Target, a Rieske domain-containing protein from an unclassified Chloroflexota bacterium (possibly just one domain of it): MSLFGKKEEKEPDRADGFVRIARLKDIRPGVIREASAGKTKLSLTNIGGNYYAFAANCPHQGWPLWSGDMKGELVRCYLHRWQFNVRTGENVAPGVPVCLPTYPVMVEGEYLLVNVEKNNPAS

Starting design, a 92-residue minibinder: SYKEEILKIVREKVKLLSPYDDAAKKMRKLLLKHIKKMSEREAIELLDHVIKKLKKRFAQEEDPKYKEAYKIADEIEKIVKKIKSRYERENQ

Structure prediction before any mutation:
């Protein structure tokens, strides 16, 4: 998957499983942006210059998280108000044990890369 | 009914965003699905929330087409705000 225009050269496959997913400038603070890496749908966010990738849909009922709210490192799904730390995947609402899948990211030049074949340790 | 007003806005006015943004197109389908099963208050609040999020999403896009999408979403927000205000007066 690429958010870049068709005039760009094809991105070479990487041995480490990371794929280019977005330009950093397209992931503005305070907004959750949708993206795809192959068949995997993702949410991307920017918190103070730190980037995070997590599931596109709330693990409870599948509501799209791009329509949720960010407060610090927490994303809140609108539908049932579940809150997750986007860095760790931890559900911070009392009595709710379900975690949000999160994915490793790295910055290379002006691009964000993601590895959807691995989860971050806390998810 | 308020729910019928909200559903009409989703069917007719939110549809105007579909040519500009695939996420808006998908969200319209989800709104139609979920609003049918909600109370009037919940339906009004859901559409109000979603429109605000779409405006914010369009505001950060560089492509000039999103300026028009933003204007459309802004007009929808104004309509929903009037409905919300009327609902609150009648149910307070």
């Amino acid at each position: 998957m690429s958010l870049f225009g068709k005039k760009e050269e094809k991105e070479p496959d990487r041995a480490d499983g990371f794929v280019r997913i977005a330009r950093l400038k397209d992931i503005r603070p305070g907004v959750i942006r949708e993206a795809s890496a192959g068949k995997t749908k993702l949410s991307l966010t920017n918190i103070g210059g730190n980037y995070y990738a997590f599931a596109a849909n709330c693990p409870h009922q599948g509501w799209p998280l791009w329509s949720g709210d960010m407060k610090g490192e927490l994303v809140r799904c609108y539908l049932h108000r579940w809150q997750f730390n986007v860095r760790t995947g931890e559900n911070v609402a009392p009595g709710v044990p379900v975690c949000l899948p999160t994915y490793p990211v790295m910055v290379e030049g002006e691009y964000l890369l993601v590895n959807v074949e691995k989860n971050n340790p806390a998810s | 009914s308020y729910k019928e007003e909200i559903l009409k806005i989703v069917r007719e006015k939110v549809k105007l965003l579909s040519p500009y943004d695939d996420a808006a197109k998908k969200m319209r389908k989800l709104l139609l699905k979920h609003i049918k099963k909600m109370s009037e208050r919940e339906a009004i609040e859901l559409l109000d929330h979603v429109i605000k999020k779409l405006k914010k999403r369009f505001a950060q896009e560089e492509d000039p087409k999103y300026k028009e999408a933003y204007k459309i979403a802004d007009e929808i927000e104004k309509i929903v705000k009037k409905i919300k205000s009327r609902y609150e007066r009648e149910n307070q």

The site centers on target W63, P64, W66, Y78 and L79, a largely aromatic, nonpolar surface bordered by V31 and the charged R33, K41 and D69. The binder covers it with its second and third helices. All structures and outcomes here come from computed models of the interface, not from measurement. Each step makes one or more swaps in the incumbent, the best design so far.

Step 1 is L30Y, at a helix 2 leucine that rests on target W63 and P64. Predicted affinity falls sharply. The model cannot place the variant reliably, and the likely cause is a ring too bulky for the leucine's space.

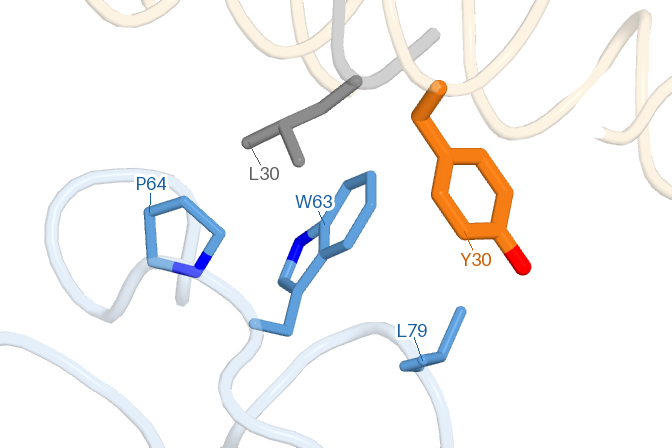
L30Y, overlaid on the earlier design's pose, by target W63, P64 and L79, with the old side chain gray, the new one orange and target residues blue. The close-ups each come from a single predicted structure, whose polar contacts are dashed; a bond that most other predictions lack is treated as absent in the text.

Step 2 is M38I/R57Y. Binder M38, in a loop, only grazes target L79, while R57, on helix 3, lies against target W66. The pair scores below the incumbent. I38 makes no lasting contact, whereas Y57 touches target L3, F4, V31 and W66 and hydrogen bonds to the backbone of I32 and W66. These added contacts do not explain the loss, which could stem from either swap.

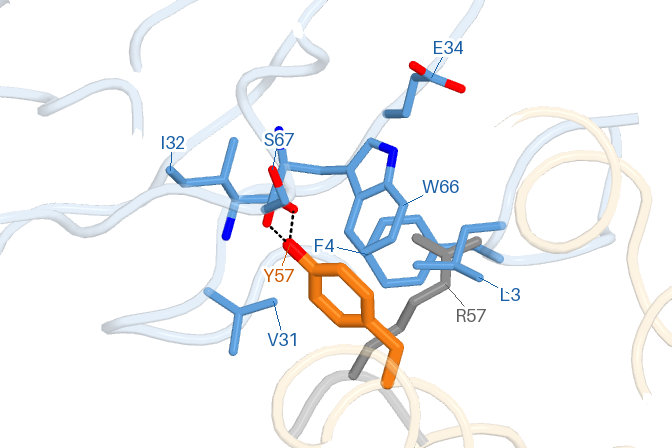
R57Y among target L3, F4, V31, I32 and W66.

Step 3 is R57I alone, again replacing the arginine on target W66. The modelled interface improves, and this becomes the incumbent. I57 keeps the same partner, so a compact, uncharged side chain probably suits the tryptophan better than a long, flexible one.

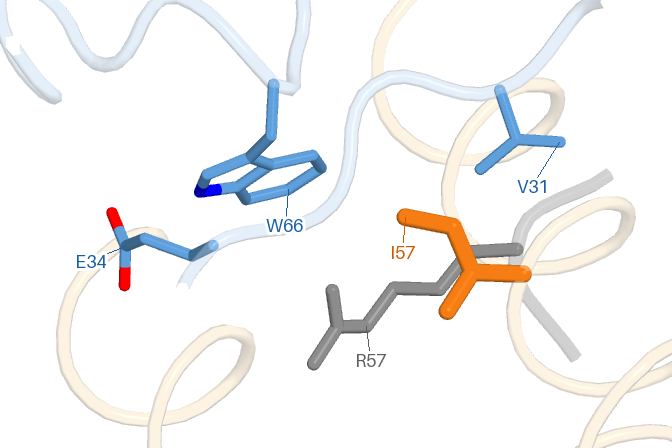
R57I beside target V31, E34 and W66.

Step 4 is L31Y/H49F. Binder L31 brushes target W63, and H49, on helix 3, contacts target Y78 and hydrogen bonds to the S67 backbone. The combination is predicted to be severely damaging. No dependable pose emerges. Phenylalanine cannot make the histidine's hydrogen bond, and tyrosine may crowd W63, but the effects cannot be separated.

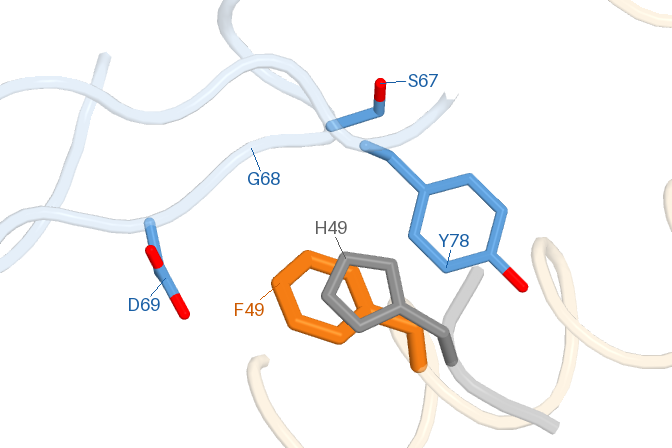
H49F near target S67, G68, D69 and Y78.

Step 5 is K56R, at a helix 3 lysine that touches target V31 and hydrogen bonds to the G30 backbone. It is predicted to be tolerated, with no real gain, so K56 stays. Arginine keeps both interactions and also leans on G30, suggesting that either long, basic side chain serves.

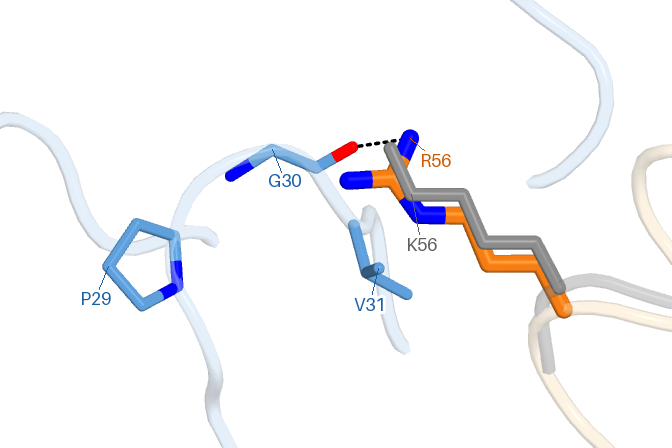
K56R by target P29, G30 and V31.

Step 6 is M27V/Q60V. Binder M27, on helix 2, spans target W63, P64 and W66, and Q60, on helix 3, meets target R28 and V31. Predicted affinity falls. V27 no longer reaches P64, nor V60 R28, though small contacts appear elsewhere. Shorter reach may be the cost, and valine is also a poorer helix former.

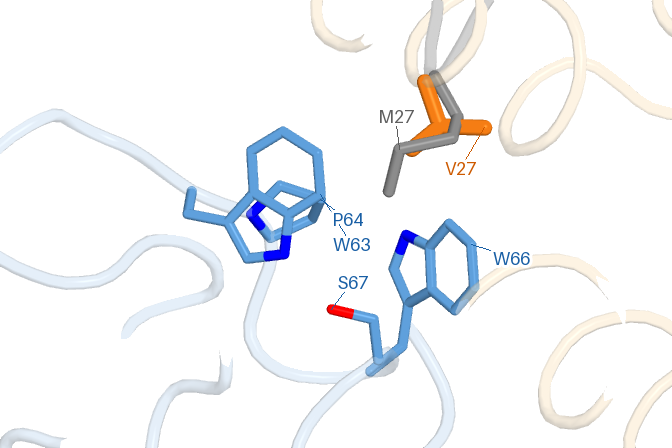
M27V against target W63, P64 and W66.

Step 7 is K53A/I57V. Binder K53, on helix 3, touches target S67, hydrogen bonds to the G68 backbone and forms a salt bridge with D69, while I57 sits on target W66. The change is computed to be unfavorable. A53 retains only S67, and V57 keeps W66 and adds target L3. Losing the lysine's polar interactions is a plausible cause, though the valine may contribute.

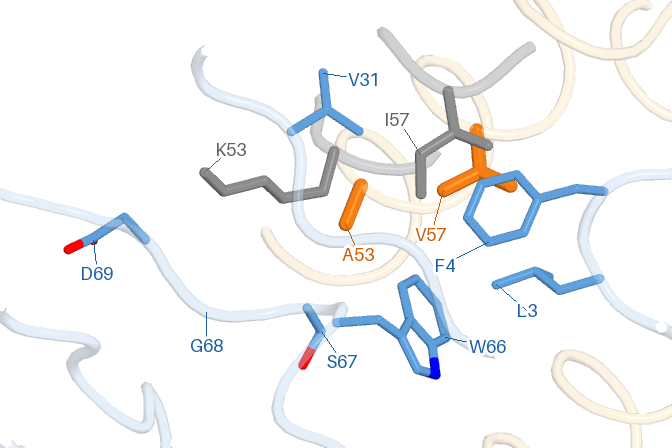
K53A/I57V with target L3, W66, S67, G68 and D69.

Step 8 is L46Y, at a helix 3 leucine nestled against target W63 and Y78. The modelled interface deteriorates badly. The binding pose becomes uncertain, probably because tyrosine cannot match the leucine's fit against these rings.

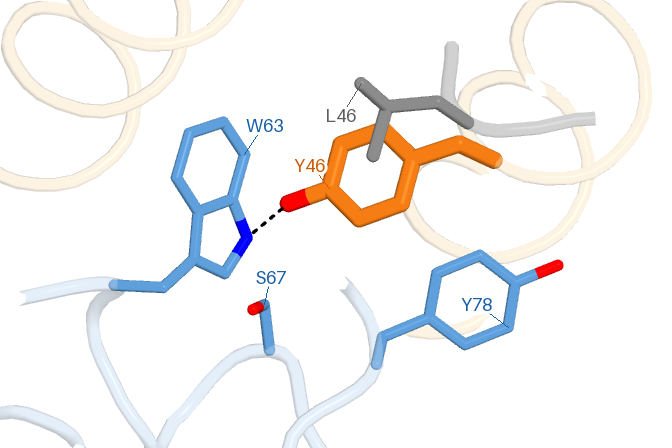
L46Y beside target W63, S67 and Y78.

Step 9 is M27N/H34E, both on helix 2. Binder M27 covers target W63, P64 and W66, and H34 rests on W63. The variant scores far below the incumbent. The model finds no convincing placement. Both swaps bring strongly polar groups to a nonpolar surface, and this step alone cannot divide the blame.

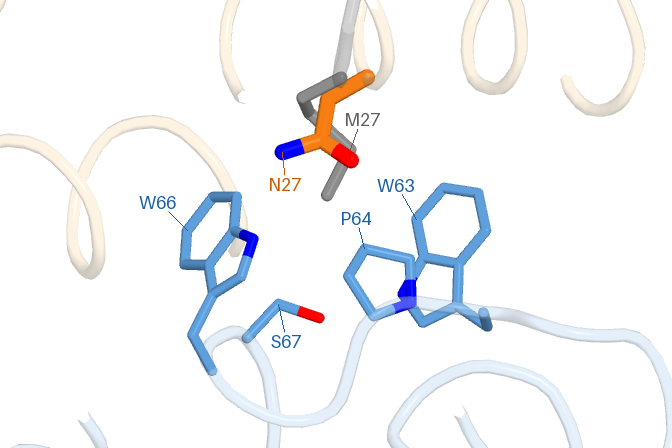
M27N by target W63, P64 and W66.

Step 10 is K26R/E45D. Binder K26, on helix 2, lies near the like charge of target K41, and E45, on helix 3, has a backbone hydrogen bond with target Y78. Predicted affinity rises, and both swaps are carried forward. R26 forms a salt bridge with target E34 and touches K41, still charge against like charge. D45 only skims Y78, and binder H34 picks up target L79. The salt bridge may help, but neither swap is isolated.

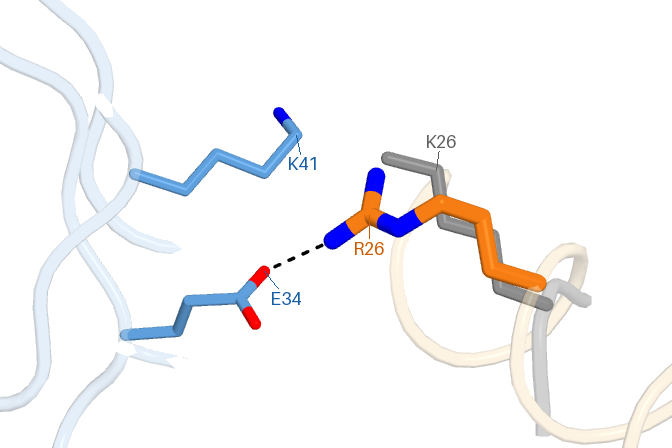
K26R with target E34 and K41.

Step 11 is H49D/E62K. Binder H49 contacts target Y78 and the S67 backbone, while E62, in a loop, has salt bridges to target R23 and K25 but sits near D26. Together they are computed to be highly unfavorable. D49 keeps Y78 but drops the hydrogen bond, although binder K53 gains one to S67. K62 trades the salt bridges for a like charge next to K25. Either loss could matter.

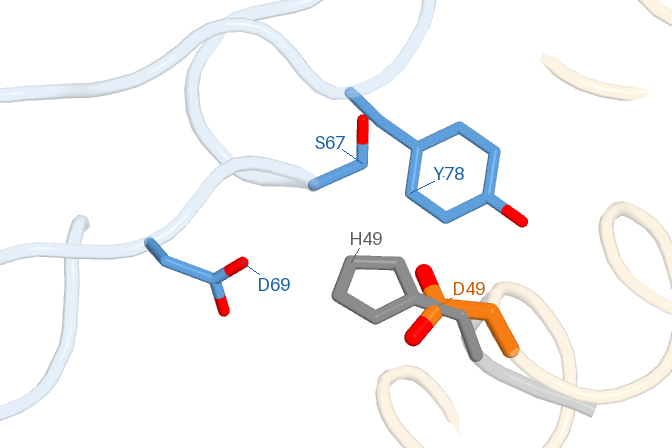
H49D near target S67, D69 and Y78.

Step 12 is R26N/E61D. Binder R26 pairs with target E34 while lying against K41, and E61, in a loop, pairs with target R33. This is predicted to be advantageous and gives a new incumbent. N26 gives up the salt bridge and scarcely meets K41, D61 pairs with both target K6 and R33, and binder I57 now reaches R33. Less repulsion, the added pairing or both may be responsible.

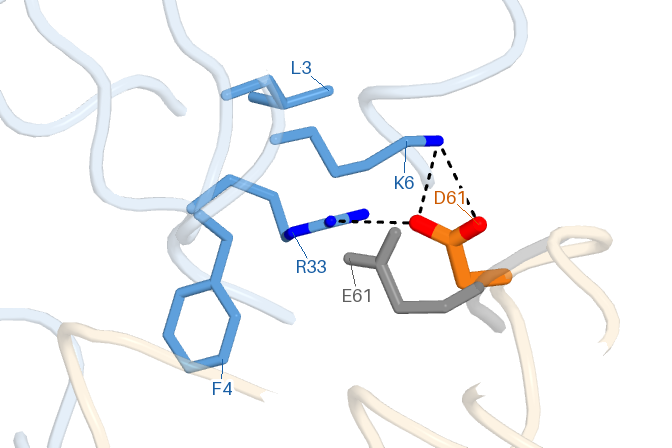
E61D with target K6 and R33.

Step 13 is D21P/N26R. Binder D21, in a loop, touches target F4, and N26 lightly contacts target K41. The modelled interface deteriorates. P21 has no stable partner, and R26 faces K41's charge without regaining its salt bridge. Binder M27 loses target W63, and K56 its bond to target G30. Unbalanced repulsion or a proline-induced shift could account for the result.

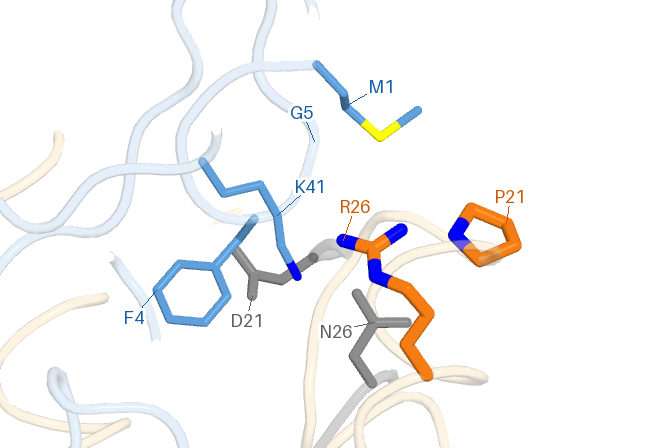
D21P/N26R near target F4, G5 and K41.

Step 14 is L46P, at the leucine on target W63 and Y78. Predicted affinity falls steeply. P46 retains only Y78, and proline probably distorts helix 3 as well. With the tyrosine result, this suggests that the position needs leucine's particular shape.

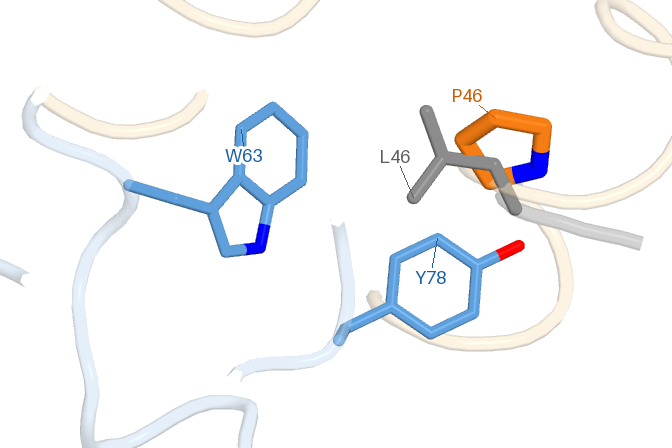
L46P by target W63 and Y78.

Step 15 is L54Y/D61E. Binder L54, on helix 3, lies on target W66, and D61 pairs with target K6 and R33. The variant scores below the incumbent. Y54 still contacts W66, while E61 keeps only R33. This fits a preference for aspartate at 61, but tyrosine's bulk could equally be at fault.

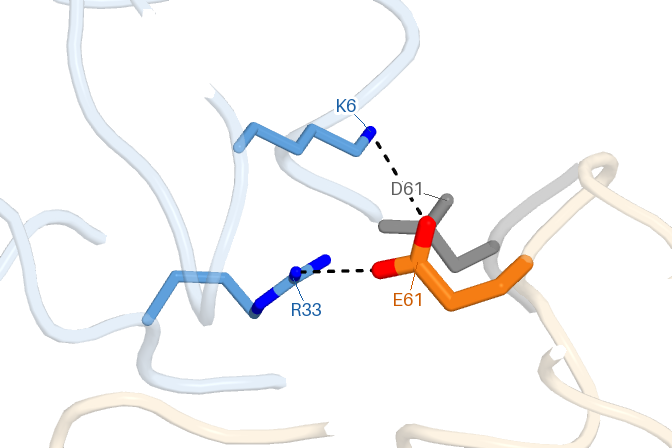
D61E beside target K6 and R33.

Step 16 is H34E alone, replacing the binder histidine on target W63. The swap is computed to be favorable and is kept. Binder E34 lies against target W63 and L79, presumably through the nonpolar part of its side chain, though these contacts do not clearly explain the gain. M27N now looks the likelier culprit in step 9, with the caveat that the background has changed.

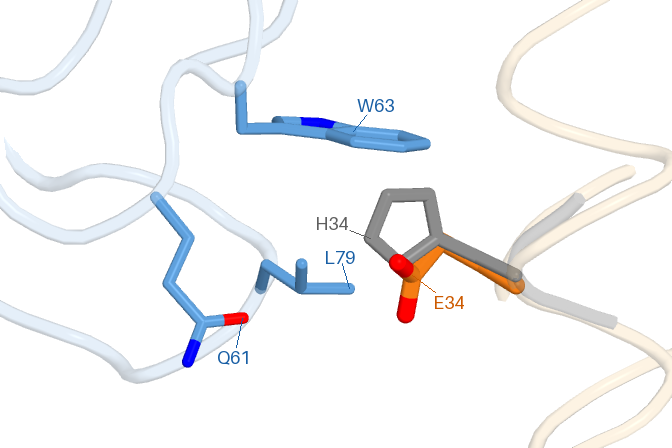
H34E with target Q61, W63 and L79.

The best design carries K26N/H34E/E45D/R57I/E61D, scores far above the start and has a confidently predicted interface: SYKEEILKIVREKVKLLSPYDDAAKNMRKLLLKEIKKMSEREAIDLLDHVIKKLKKIFAQDEDPKYKEAYKIADEIEKIVKKIKSRYERENQ

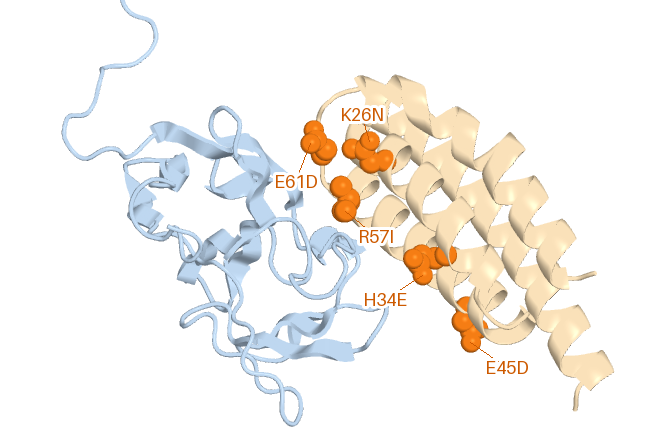
The final complex, with the target pale blue, the binder pale orange and side chains that differ from the start as orange spheres.

The predictions favor a closely fitted nonpolar core, with binder A23, M27, L30, L46, L54 and I57 covering target W63, P64, W66 and Y78. The clearest evidence supports leucine at 30 and 46 and isoleucine over arginine at 57, while paired swaps suggest keeping methionine's reach at 27.

Around that core, the models favor polar side chains with partners: binder H49 for the target's S67 backbone, K53 for G68 and D69, and lysine or arginine at 56 for G30. Acidic binder residues at 61 and 62 face target R33 and K25, and glutamate suits binder position 34. Avoid tyrosine at 30 or 46 and proline at 46. More tentatively, avoid shortening 27 or 53, replacing H49, or leaving an unpaired positive charge near target K41 or K25.